# Recognizing a proline-rich surface on a YbhB/YbcL family protein

Proline offers a binding partner a small nonpolar ring and no backbone NH, and this site is rich in it. The target, a YbhB/YbcL family Raf kinase inhibitor-like protein from Caulobacteraceae, presents a proline-rich loop between a greasy N-terminal segment and a more polar edge. A binder must cover the nonpolar surfaces while accommodating the polar groups among them.

Target sequence: MLEKVPAPIGRVLESVRAGMDKLVWADAAVQAPDTIVVESAAFVEDGAMSALFTADGEGVSPPLAWRGVPAGATALILVVEDADSPTPAPFVHALAYGFSPEDQALAAGALSGALGDTGDPAMGQNTYGKARYLPPDPPTGHGPHRYVFQLYALDREPDLPAAASKHQVVEALKGHVIARGRLIGVYERPG

Starting binder, a 65-residue minibinder: MLSEERKKKFEEDKEKHKKSIKMLLDAVKKLVAKSKDPEKLAKIYLKGILYIIEFYDAHLLEQLQ

Structure prediction before any mutation:
Amino acid sequence: MLEKVPAPIGRVLESVRAGMDKLVWADAAVQAPDTIVVESAAFVEDGAMSALFTADGEGVSPPLAWRGVPAGATALILVVEDADSPTPAPFVHALAYGFSPEDQALAAGALSGALGDTGDPAMGQNTYGKARYLPPDPPTGHGPHRYVFQLYALDREPDLPAAASKHQVVEALKGHVIARGRLIGVYERPG
Amino acid sequence: MLSEERKKKFEEDKEKHKKSIKMLLDAVKKLVAKSKDPEKLAKIYLKGILYIIEFYDAHLLEQLQ
């Protein structure tokens, strides 16, 4: 029950949330047509995510699929953020790049080290500085958290190192996004 | 190497963290004061605050990247 944050403590911070306006998605420099469809076989838009994908379960990344990648795309970048983290800006749960610039699907666990790393995609740093999927671990009592899976299609191949920082990924996006899409999954730790 | 804009954002975020920690400590004082076993409850809640501080530290360190 009292693993990391007891419910009364989480409730104190209930109104302290990064906000959708602080997502990478909200940056004026990454605006583009919202023509890419991002889906998951495991949850619907604004739907509940299974604990399987969180610190309360195995913590593997959820399955994802996208379609509508435009012909002019030369690269894709995936950004996963918690819009409701009790921080001034969203926690980054994954940064992934190096995808083929085409419609495709990712199996559950494709973004984590739990199933081994295939190298397809390359991973940037989550907020804890690790180049892998960070499972949702929202404070008990804080309320629902929106995890926003954002896909960006670029007209230029980004020059990103292995384990790129959020700042490096954001700089690579600015001025080069030609289409984008997102999917929102919700998780709340009961308490 | 941080731009002036990023330095300003870092300092603003530090102030927000300080306010959140003050809110948590004030809440712990109130909750402990009502408790049958205040020492036990204080230990539990202060451990929760330390986890939140790690959360904030991770966010601040990320901004320095």

All structures and effects on binding described here are computed predictions, not measurements.

Binder helix 1 touches target V12, L13, P88 and H167. Helix 2 runs from the target's N-terminal segment, across the P86–A89 loop, to T127 and Y128. Each candidate carries mutations to the template, the best design so far, and is ranked against it.

## H17→N + F55→H

The candidate H17→N + F55→H ranks far lower. Binder position 17 in helix 1 touches target P88 with either side chain. In helix 2, F55 rests on target P86 and F91, whereas histidine keeps F91, leaves P86 and hydrogen-bonds to Y128. Elsewhere, binder Y51 gains a hydrogen bond to the target's D137 backbone, but M23 loses target V12 and I52 loses V5. Reduced nonpolar contact may be the cost, though neither mutation can be blamed alone.

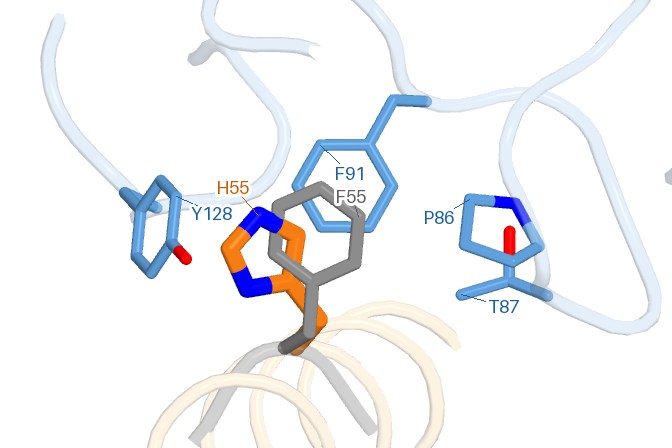
F55→H beside target P86, T87, F91 and Y128, with the old side chain gray, the new one orange and target residues blue. Here and below, any dashes link polar atoms that lie close in one sampled model; the text counts only contacts that most of the models share.

## V28→I + I52→W

Combining V28→I + I52→W also ranks far lower, and the binder cannot be placed reliably. Its V28, in helix 1, only grazes target I9, while I52 in helix 2 nestles against V5, L13 and P139. Tryptophan may overfill that space, but the two mutations are not tested apart.

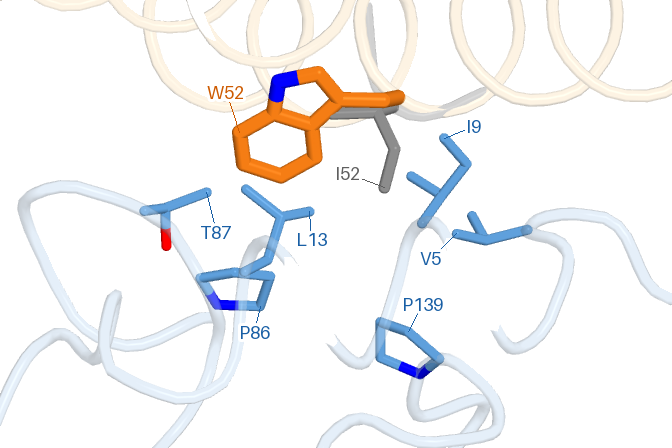
I52→W with target V5, I9, L13, P86, T87 and P139.

## Q65→N

Q65→N leaves the ranking essentially unchanged. The binder's last residue only brushes target Q125, S165 and H167, and the shorter amide forms a hydrogen bond to Q125. A bond at a flexible terminus probably gains little over one to water. The template keeps glutamine.

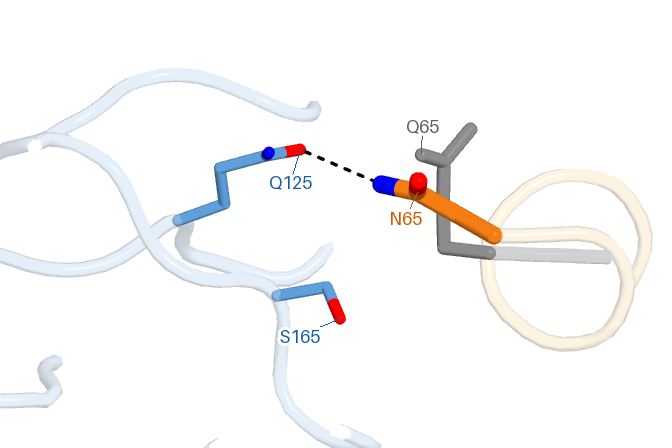
Q65→N near target Q125 and S165.

## I44→F

With I44→F, the candidate ranks lower. Both side chains at this helix 2 position lie against target P6, so the larger ring finds no new partner. The contacts do not explain the decline.

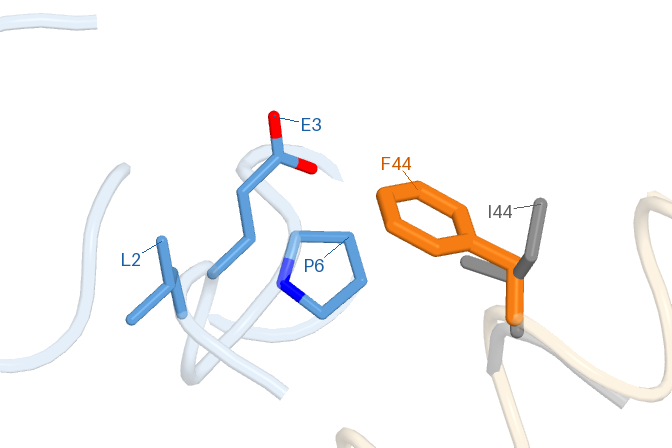
I44→F with target L2, E3 and P6.

## D13→N

D13→N ranks far lower and leaves the binding mode uncertain. Binder D13, in helix 1, lies against target P88. Asparagine has nearly the same shape, which suggests that the charge matters, although the proline contact does not show why.

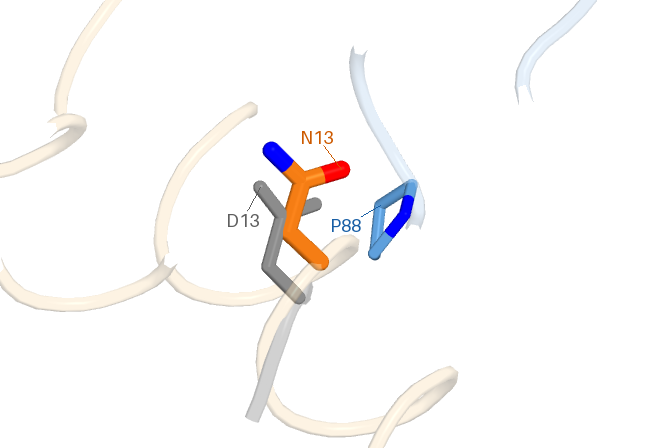
D13→N next to target P88.

## R6→L

R6→L sends the candidate far down the ranking, with no dependable arrangement of the complex. Early in helix 1, binder R6 both leans on target H167 and hydrogen-bonds to it. Leucine is shorter and has no side-chain donor, so it plausibly removes an anchor.

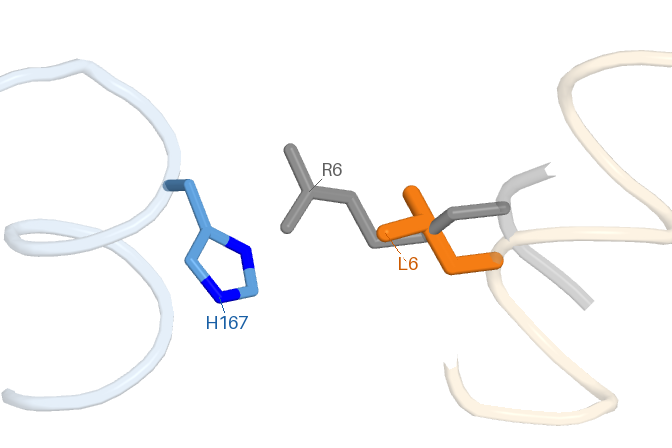
R6→L facing target H167.

## A58→E

The A58→E candidate ranks far lower, and its position on the target is unresolved. Binder A58 sets a methyl group from helix 2 against target Y128. Glutamate likely brings too much bulk and charge to this close approach.

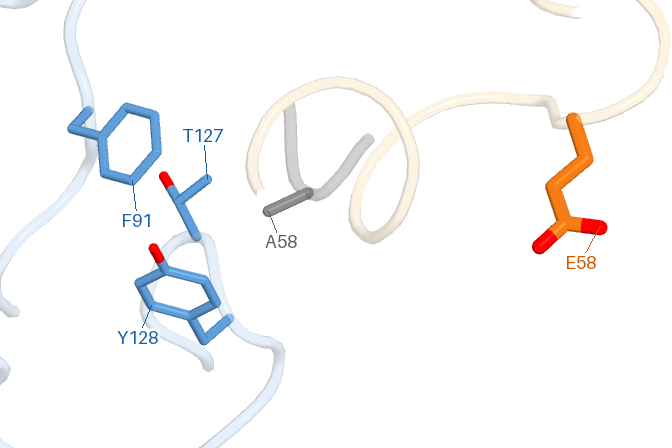
A58→E laid onto the template's pose, with target F91, T127 and Y128.

## H59→I

H59→I likewise ranks far lower, without a trustworthy model of the complex. In helix 2, binder H59 lies along target T87, P88 and A89. A branched aliphatic side chain may follow this loop less well than a flat ring with polar atoms.

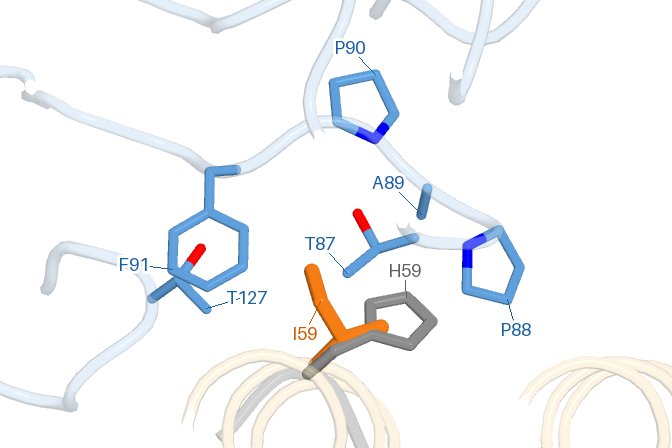
H59→I with target T87, P88, A89, P90, F91 and T127.

## Y45→E

For Y45→E the rank is far lower and the docking uncertain. Binder Y45, in helix 2, covers target P6, P8 and I9. Aromatic faces pair well with proline rings, and a carboxylate is presumably a poor substitute on this nonpolar patch.

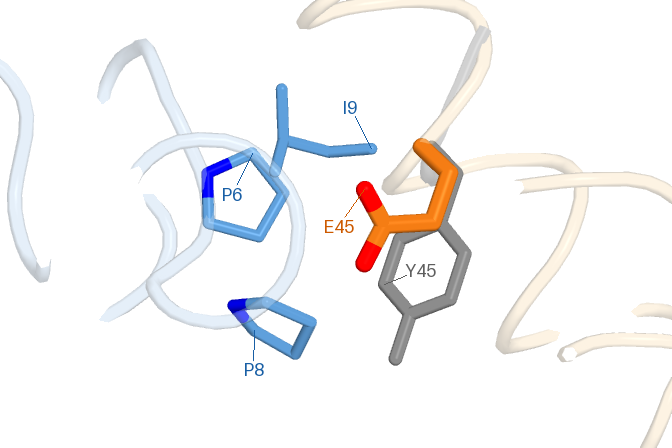
Y45→E laid onto the template's pose, with target P6, P8 and I9.

## K47→E

The charge reversal K47→E ranks far lower, again with no reliable placement. Binder K47 in helix 2 has no persistent target partner, so direct contacts give no explanation. Longer-range electrostatics or an effect on the binder's own fold are possibilities.

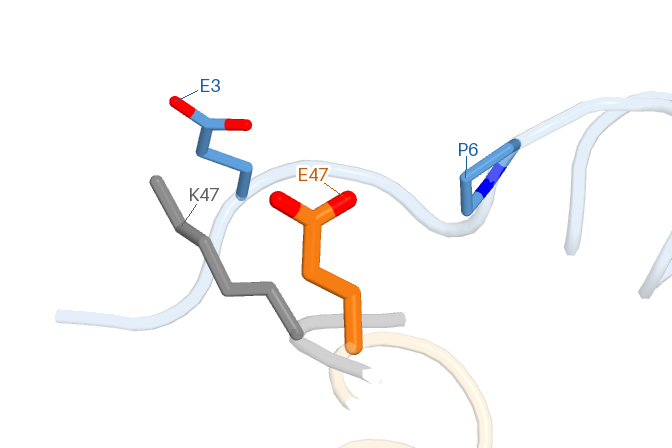
K47→E with target E3 and P6.

## E62→D

Shortening the side chain by E62→D ranks far lower and leaves the complex poorly defined. Late in helix 2, binder E62 hydrogen-bonds to target T127 and rests against both T127 and K166. Aspartate preserves the charge, so the missing reach is the likely problem.

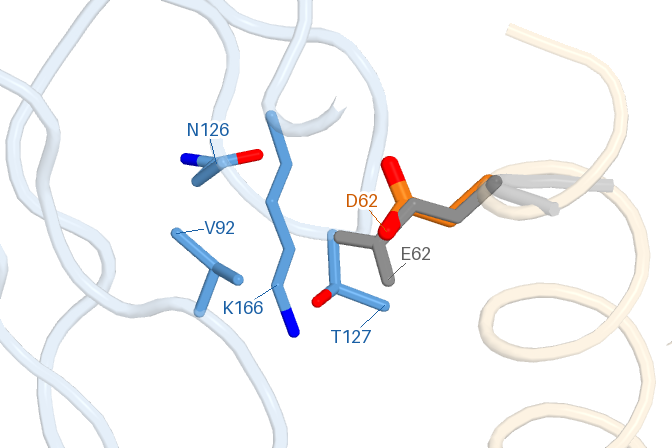
E62→D with target V92, N126, T127 and K166.

## H59→Y

H59→Y ranks higher and becomes the template. Like histidine, tyrosine lies along target T87, P88 and A89, and it adds a hydrogen bond to the A89 backbone. Taken with the isoleucine result, this suggests that the loop suits a flat ring bearing a polar group.

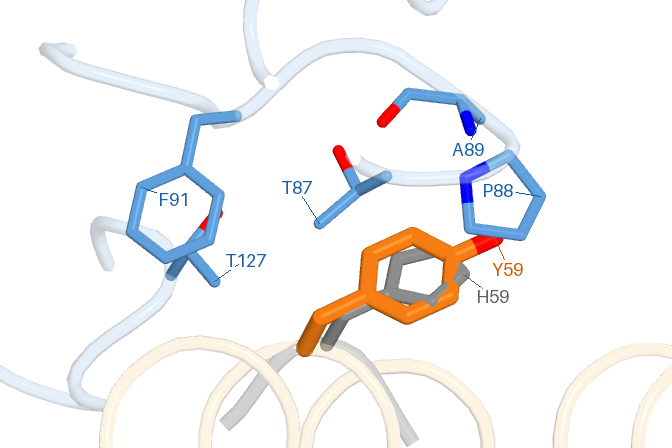
H59→Y with target T87, P88, A89, F91 and T127.

## F55→H

On this template, F55→H alone ranks far lower. Binder F55 contacts target P86, T87 and F91. Histidine retains F91 but trades the loop residues for contact and a hydrogen bond with Y128. In this setting, the new bond apparently fails to repay the lost cover on the loop.

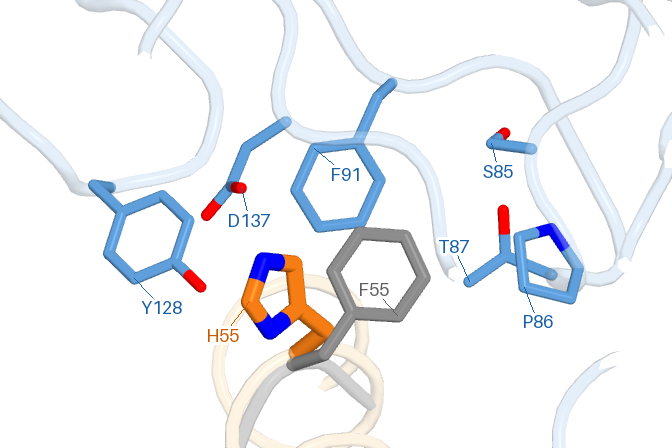
F55→H with target S85, P86, T87, F91, Y128 and D137.

## Y51→L

The Y51→L candidate ranks higher, and leucine joins Y59 in the template. This helix 2 position keeps its contacts with target K4 and V5 while giving up a hydrogen bond to D137. Binder F55 now also reaches target L2. The smaller side chain may let the target's N-terminus settle closer, outweighing the lost bond.

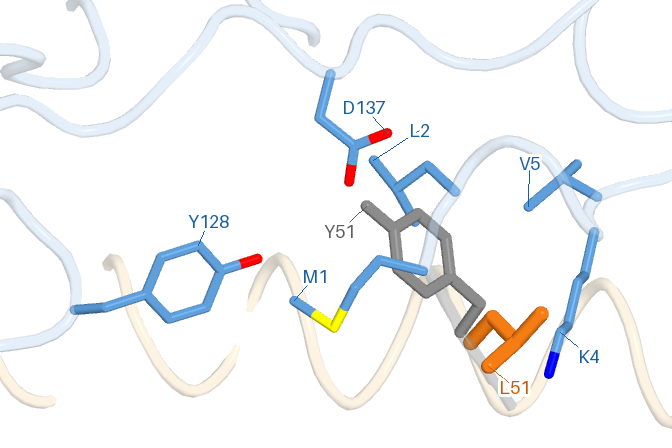
Y51→L with target M1, L2, K4, V5, Y128 and D137.

## S20→R + F55→H

Together, S20→R + F55→H rank higher, and both are carried forward. In helix 1, binder S20 scarcely reaches target V16. Arginine lays its long chain against L13 and V16 and hydrogen-bonds to the P86 backbone. At binder position 55, histidine gives up target T87 but holds L2, P86 and F91.

Elsewhere, binder L31 gains target P8, while K16 loses P88, M23 loses V12 and Y59 loses its bond to A89. Unlike in the earlier candidates, H55 stays on P86, perhaps helped by R20 or L51. Arginine is never tested alone, so the gain belongs to the pair, and histidine may be either useful or merely tolerated.

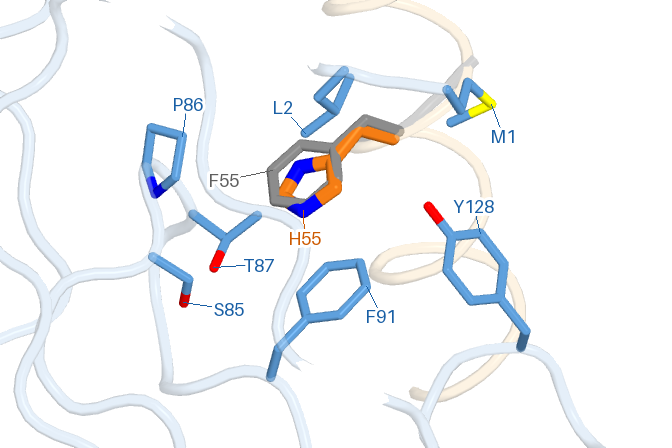
F55→H with target M1, L2, S85, P86, T87, F91 and Y128.

## The resulting design

The best design overall carries S20→R + Y51→L + F55→H + H59→Y. It ranks far higher than the start, and its interface is predicted with confidence.

Final sequence: MLSEERKKKFEEDKEKHKKRIKMLLDAVKKLVAKSKDPEKLAKIYLKGILLIIEHYDAYLLEQLQ

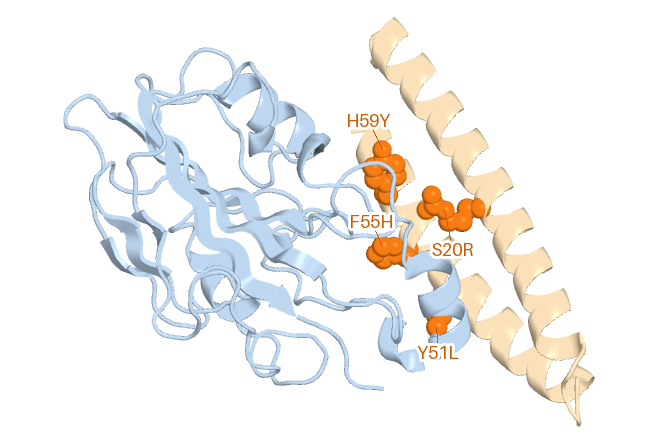
The final complex, with the target pale blue, the binder pale orange and side chains that differ from the start as orange spheres.

## What this target wants

The predictions favor nonpolar cover for the target's N-terminal segment. Binder Y45 spreads an aromatic ring over P6, P8 and I9, while aliphatic L51 meets M1, K4 and V5, and I52 meets V5, L13 and P139. Binder L24, A27 and L31 extend this cover from helix 1.

On the target's P86–A89 loop, they favor rings: tyrosine at binder position 59, alongside Y56, and a ring at 55 that stays on P86 and F91. Histidine at 55 is favored only in the design that also has R20 and L51. Around this core, the preferred binder residues are long polar ones, R6 for target H167 and E62 for T127, with a small alanine at 58 against Y128.

The predictions disfavor glutamate at binder positions 45, 47 and 58, asparagine at 13, leucine at 6, isoleucine at 59 and aspartate at 62. Extra bulk also fares poorly at 44, and at 28 and 52 together. A new hydrogen bond is no guarantee of better predicted binding, especially when it costs close contact with the proline-rich loop.